# Tuning a minibinder against a halobacterial SRPBCC family protein

The surface this binder covers has two parts: a pair of proline-bearing loops that offer nonpolar carbons alongside exposed backbone groups, and a neighboring helix that mixes acidic and aromatic side chains. The target is an SRPBCC family protein from Halobacteria, and its partner is a 69-residue minibinder.

Target sequence: MSDDDPTDVAEGGRLDRTTIQTLGRRAETHPLVDSWRFAPDRLSPRSLVISLESTPYPDAVDTARIDVHWFVTGDCYIHYVEKRGGSPFQCRWDRHPKTDTPRSHFHPPPDASGVEPSPLDDHHLEMLFAVLDWVTERVERLHDESSRSG

Starting binder: MPRPRNYPEALRRFLRLASRLSRPEPVSPEAKAEIRRVFREAKRLGSNPPEKKARFFERQARILERVER

Computed backbone of the complex, before any changes:
Amino acid sequence: MSDDDPTDVAEGGRLDRTTIQTLGRRAETHPLVDSWRFAPDRLSPRSLVISLESTPYPDAVDTARIDVHWFVTGDCYIHYVEKRGGSPFQCRWDRHPKTDTPRSHFHPPPDASGVEPSPLDDHHLEMLFAVLDWVTERVERLHDESSRSG
Amino acid sequence: MPRPRNYPEALRRFLRLASRLSRPEPVSPEAKAEIRRVFREAKRLGSNPPEKKARFFERQARILERVER
């Protein structure tokens, strides 16, 4: 089966395999992280997929993951997807370091359809930790919402 | 630090504290002890959890053992 769409390679150029491997290995020690893999596979990776532990989430959340694309140019995006009944809850952080205009954006939840400036423009490990901190806070808020509803 | 009243509260405290272990900054022996204490509380409050919860806590226990070395 074809695991790549040819149009997926046009933006950002070549994948920074070393960076995404480093991110995966560091992520696996985080308590929210279940596992990581290259997608579509290890031989021709296009992205890093970090599967998150479902146990910390309330039962209303089916699954959650972080998808990371990181290119040798330094361009990247980090996409959080949380599947619930109905439409997914998602957001995304984008960075494009080589242009003369502001290039770090956040596409806020629940559907990542809007755009805001983002201060998230740092070393790749710091970006990973910031996103995982955000996810930790998301899990906390979900439990707080459940308590108030209940 | 007040003891958590229930499992979701204990789990949140564990996640917040244990996330520090993935960072490059050293974690003091006192902080490691607190992480272990909150881990034990989360496990105790979630006694007889579904298979999924048991796998989660087994994995976290292995991570904590690695940090001790």

At the start, binder helices 1 and 3 cover the loops around target P31 and P56. Helix 1 and the loop after it also reach the target helix, where binder R12, R16 and R23 pair with target D144, E140 and D133, respectively.

All structures and binding outcomes here come from computation, not experiment. Each variant is built on the best design so far, the incumbent, and compared with it. Mutations always refer to the binder.

## R23Y/K53L

The predicted effect of R23Y/K53L is unfavorable for binding. In the incumbent, binder R23 lies against target F129 and forms a salt bridge with target D133, while binder K53 rests on target T55. The variant cannot be placed reliably, so its contacts are unknown. Tyrosine cannot keep the salt bridge, a plausible cost, but either mutation could be responsible. The starting design stays.

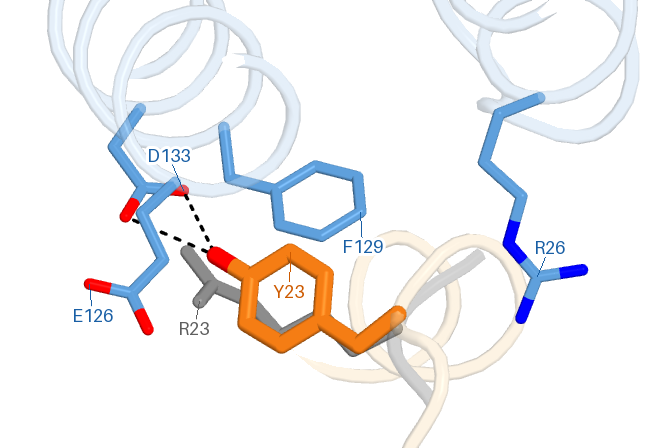
R23Y near target R26, E126, F129 and D133, with the old side chain in gray, the new one in orange and target residues in blue. In every panel, a dashed line is a polar contact in that particular model; a bond that most other predictions lack is treated as absent in the text.

## F56Y

My expectation from the modelling is that F56Y strengthens binding greatly. The phenylalanine on helix 3 sits against target E53, T55 and P56. Tyrosine keeps all of that and adds a hydrogen bond to the backbone of target P31, so one side chain now ties both target loops together, which likely explains the gain.

Elsewhere, binder F14 comes onto target P31, while binder S22 loses its contact with target T29 and its backbone hydrogen bond to target R26. F56Y is carried forward.

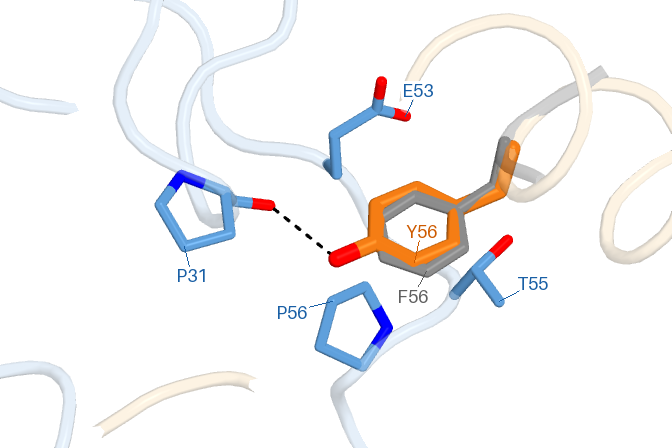
F56Y among target P31, E53, T55 and P56.

## Y56F/Q60R

Checked in silico, Y56F/Q60R looks like a large downgrade in predicted binding. The reversion removes the hydroxyl that bonds to the backbone of target P31, and a longer, charged arginine replaces the glutamine lying against that same proline. No trustworthy placement emerges. Since this sequence is simply the starting design plus Q60R, I suspect arginine adds trouble of its own. The incumbent keeps Y56 and Q60.

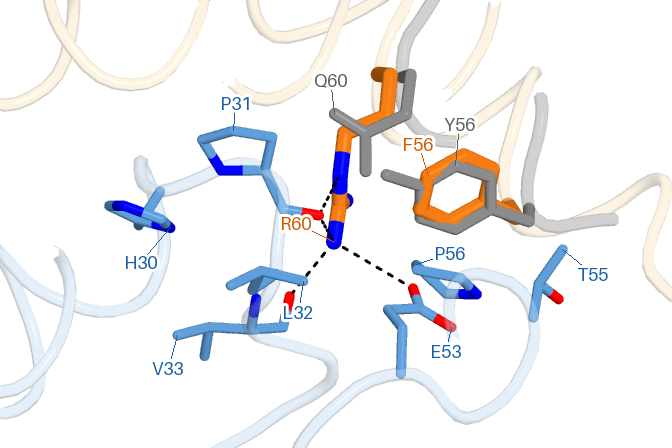
Y56F/Q60R beside target H30, P31, L32, V33, E53, T55 and P56.

## P8H/L15V

If P8H/L15V is tested, it is predicted to come out ahead of the incumbent. Both helix 1 positions keep their partners: histidine meets target H143 as proline did, and valine covers target P31, L32 and P56 as leucine did. Binder L11 gains contact with target T55, and binder K52 loses a backbone hydrogen bond to it.

Perhaps the smaller valine lets the helix settle closer, but neither mutation is tried alone. Both join the incumbent.

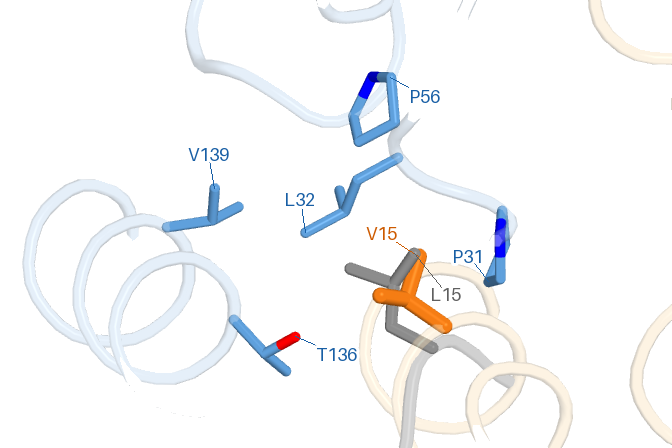
L15V with target P31, L32, P56, T136 and V139.

## I63L

For I63L, the computed effect on binding is neutral. Isoleucine on helix 3 leans on target T29, whereas leucine only grazes target E28 and T29. Binder S22 picks up contact with target T29, possibly compensating, and binder R12 loses its salt bridge to target D144. The incumbent retains I63.

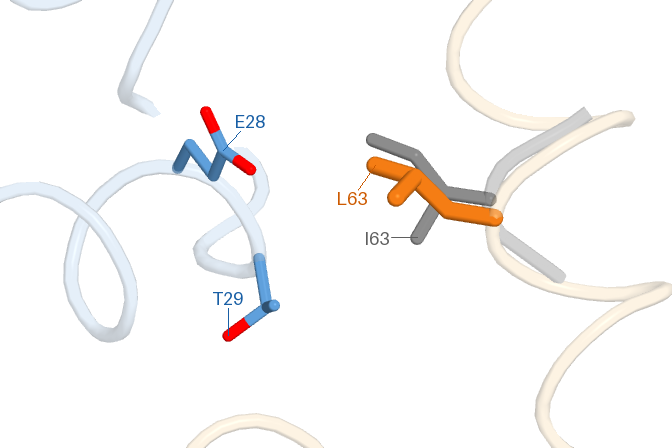
I63L next to target E28 and T29.

## K53V

Going by the prediction, my guess is that K53V strengthens binding. Both residues contact target T55 from helix 3. Valine offers a compact nonpolar surface that may suit the threonine methyl group better than a flexible, charged lysine does. Binder R12 also trades its salt bridge with target D144 for a hydrogen bond to target H143, so the benefit may not be purely local. K53V is kept.

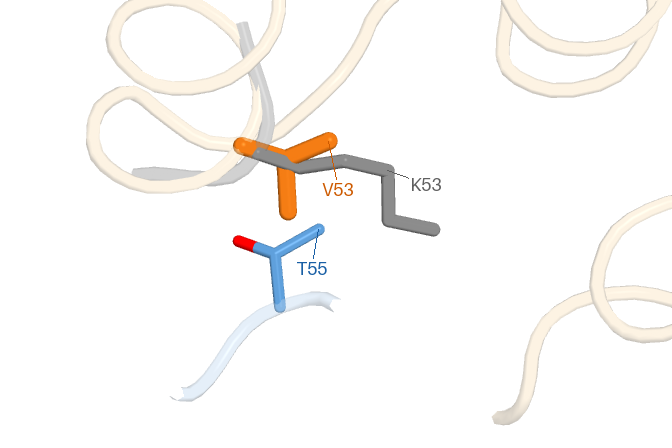
K53V beside target T55.

## K52E

In silico, K52E looks like a wash for predicted binding. The lysine on helix 3 only brushes target S54 and T55, and glutamate makes a hydrogen bond to target S54. An exposed hydrogen bond competes with water, which may be why it buys nothing here. Binder K52 stays.

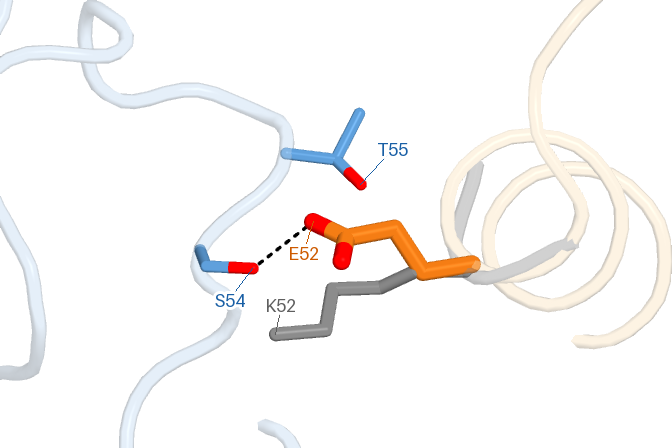
K52E near target S54 and T55.

## S19G

Put to the test, S19G is expected to finish level with the incumbent. Serine on helix 1 sits against target H30, and glycine leaves only a glancing touch on target H30 and P31. The serine side chain apparently contributes little, and the mutation is not adopted.

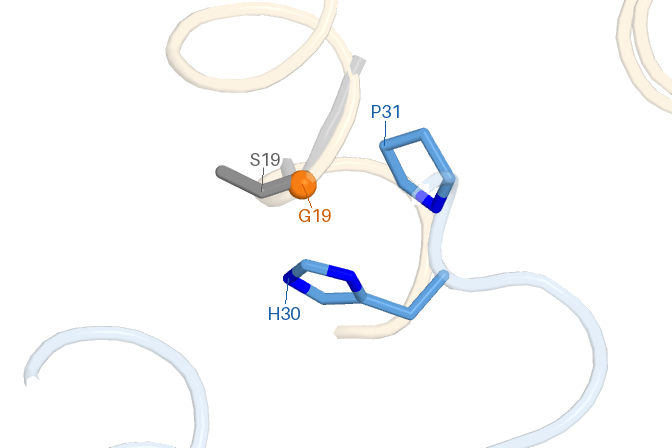
S19G facing target H30 and P31.

## Y7F

Y7F has a neutral predicted effect on binding. The tyrosine on helix 1 just skims target T55, and phenylalanine has no lasting contact. Unlike the hydroxyl at binder position 56, this one seems to have no useful partner on the target. The incumbent is unchanged.

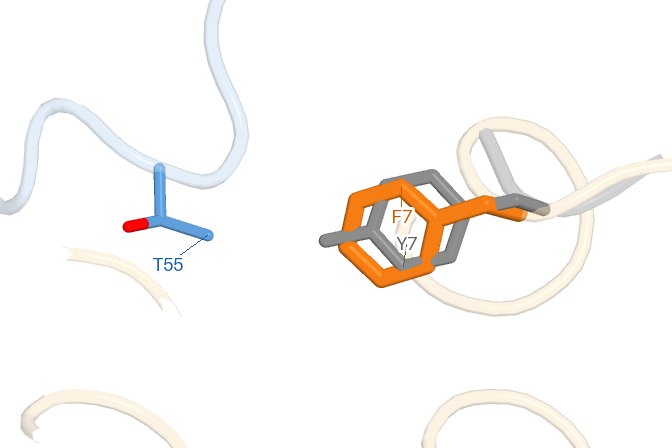
Y7F with target T55.

## F14Y/S19G

My reading of the prediction is that F14Y/S19G leaves binding unchanged. Either ring at position 14 on helix 1 lies against target P31, and the added hydroxyl finds no hydrogen bond across the interface. Glycine again loosens the contact with target H30. As S19G is neutral alone, F14Y is probably neutral too. Neither is kept.

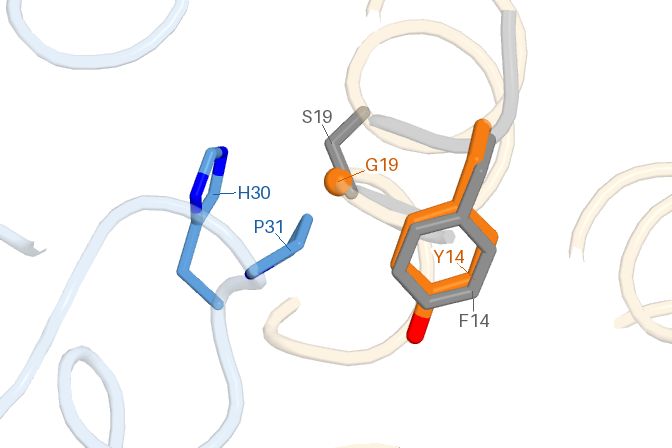
F14Y/S19G alongside target H30 and P31.

## P2R

A computational check of P2R shows no real change in expected binding. Position 2 lies in the binder's N-terminal loop, where neither proline nor arginine holds a steady contact. Extra positive charge near an acidic target does not appear to help without a specific partner. Binder P2 remains.

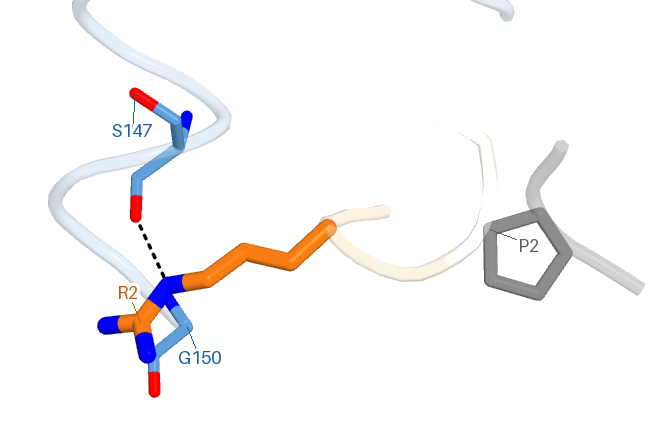
P2R with target S147 and G150, the old binder laid onto the new pose.

## P2R/S19G

If P2R/S19G is tested, the modelling says it should tie with the incumbent. Each mutation behaves as it does alone: the arginine finds no stable partner, and the glycine hardly reaches target H30 and P31. There is no sign of cooperation, and the pair is dropped.

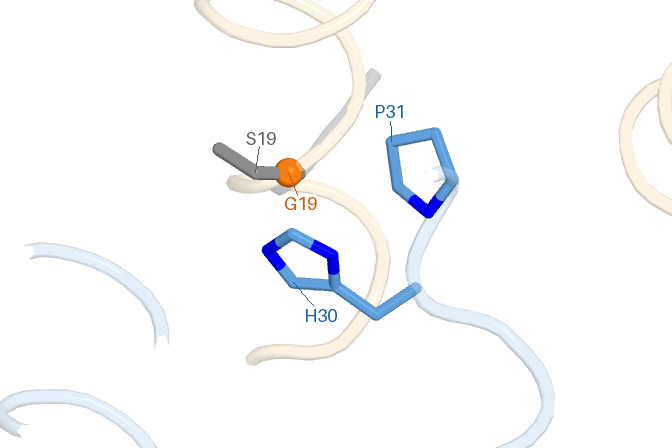
S19G in the P2R/S19G variant, with target H30 and P31.

## L21I/Y56H

The modelled effect of L21I/Y56H is strongly unfavorable for binding. Histidine at 56 touches and hydrogen-bonds to target E53, but gives up the bond to the backbone of target P31 and the contacts with target T55 and P56. On helix 1, L21I loses a faint touch on target T29, which binder S22 now contacts.

The likeliest explanation is that histidine is too short to span both loops, though L21I may contribute. The incumbent stands.

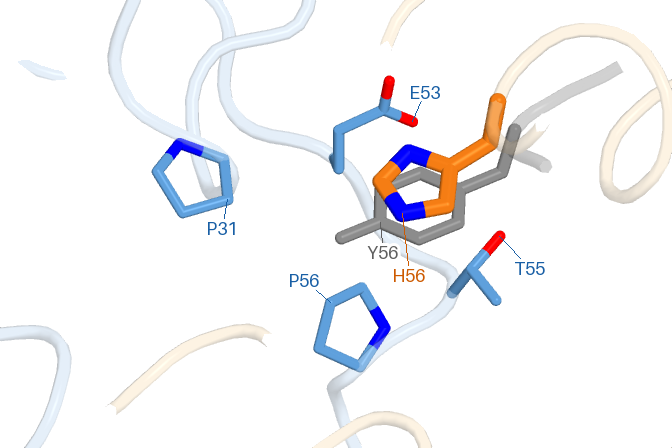
Y56H among target P31, E53, T55 and P56.

## R23L

I expect from the computed result that R23L weakens binding. Leucine in this binder loop still meets target F129, and its backbone hydrogen-bonds to target R26, but the salt bridge to target D133 is gone. Binder S22 gains contacts with target T29 and F129, while binder P24 leaves target F129 and binder R12 loses its hydrogen bond to target H143.

Arginine seems to do two jobs here, covering the ring and pairing with the acid, and leucine can do only one. Binder R23 is retained.

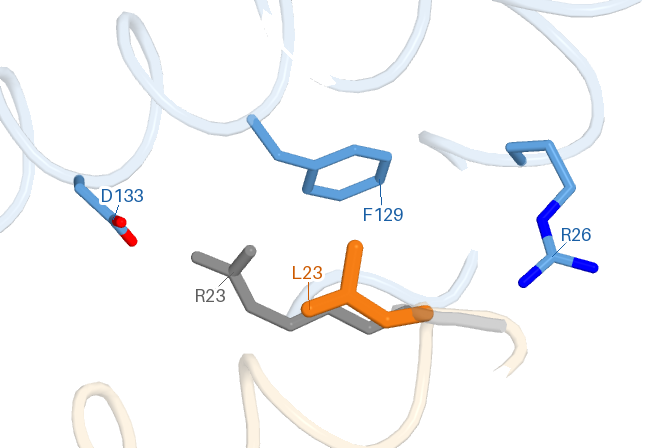
R23L near target R26, F129 and D133.

## R3K/F14I

Run in silico, R3K/F14I looks like a major downgrade in predicted binding. Binder R3, in the N-terminal loop, has a salt bridge to target D59 that lysine does not hold. Isoleucine at 14 scarcely reaches target P31, which the phenylalanine ring covered.

The changes spread along helix 1: binder H8 loses its contact with target H143, binder R12 its hydrogen bond there, and binder V15 its contact with target P31. New salt bridges from binder R12 to target D144 and binder K52 to target D59, plus binder S22 touching target T29, do not make up for it. Helix 1 may be seated less well, but the blame cannot be divided. Both mutations are discarded.

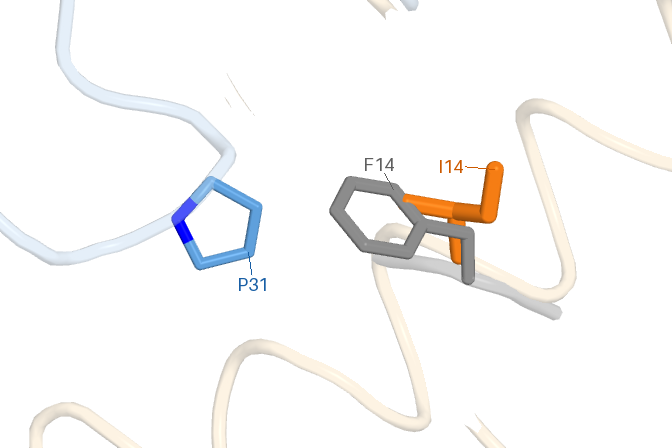
F14I beside target P31.

## V67L/E68M

In a test, V67L/E68M is predicted to beat the incumbent. Valine at the end of helix 3 has no steady contact, whereas the longer leucine reaches target T29. Position 68, in the following loop, stays off the target before and after. Binder S22 swaps its packing against target H30 for hydrogen bonds to that residue's backbone and to target T29.

The leucine's reach is the tempting explanation, although removing a negative charge near an acidic target could also help. Both mutations are carried forward.

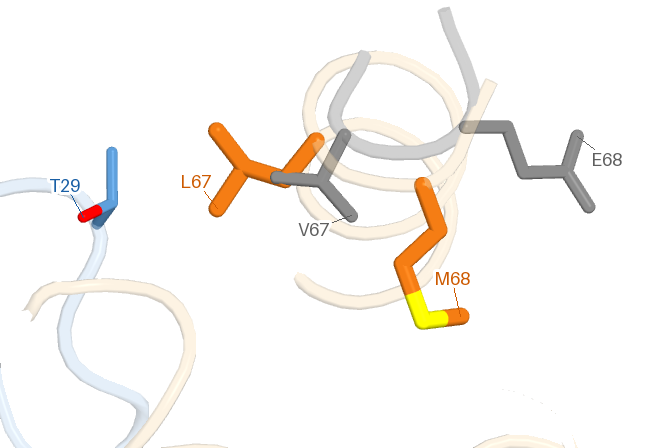
V67L/E68M with target T29.

## L11F/Q60M

L11F/Q60M is computed to be strongly unfavorable for binding. Leucine on helix 1 touches target T55 and P56, while phenylalanine keeps only the proline. Methionine on helix 3 lies against target P31 much as glutamine did. Binder R12, V15 and I63 lose their contacts with target H143, P56 and T29, respectively.

The bulkier ring may wedge the surfaces apart, or the glutamine amide may matter in a way the contacts do not show. Neither mutation is adopted.

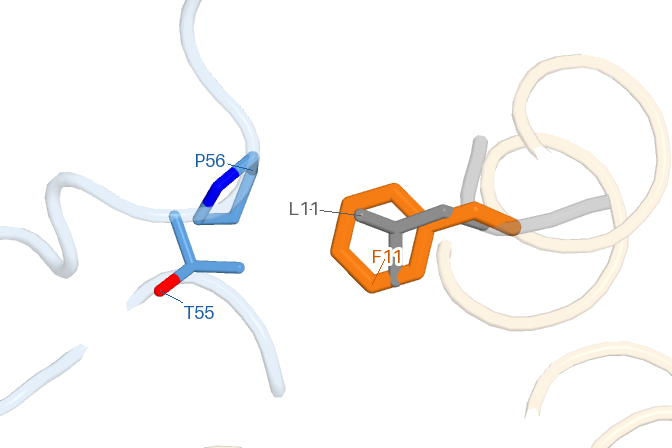
L11F next to target T55 and P56.

## P8H/L15V/K53V/F56Y/V67L/E68M together

The best design overall carries these six mutations. It is predicted to bind far better than the start, with a confidently modelled interface.

Final binder: MPRPRNYHEALRRFVRLASRLSRPEPVSPEAKAEIRRVFREAKRLGSNPPEKVARYFERQARILERLMR

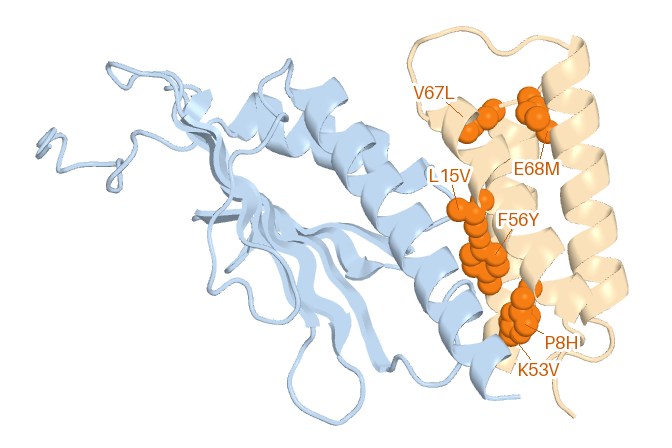
The whole final complex, with the target in pale blue, the binder in pale orange and side chains that differ from the start as orange spheres.

## What this target wants from a binder

Above all, the predictions favor tyrosine at binder position 56, where it lies across target E53, T55 and P56 and hydrogen-bonds to the backbone of target P31. Around it they favor compact nonpolar side chains at binder L11, V15 and V53, with an aromatic ring at 14 and glutamine at 60 against target P31. Binder I63 and L67 cover target T29, and binder S22 hydrogen-bonds to it. The evidence at binder positions 11, 14, 15, 60 and 67 comes only from paired mutations.

Along the target helix, the favored design uses arginines: binder R23 against target F129 and D133, and binder R12 and R16 at target E140, though those two are never varied. Binder positions 2, 7, 19, 52 and 63 tolerate the substitutions tried without gaining from them.

The predictions argue against phenylalanine or histidine at binder position 56 and against removing the charge at 23. More tentatively, they disfavor a bulky ring at 11, isoleucine at 14, lysine at 3, and arginine or methionine at 60.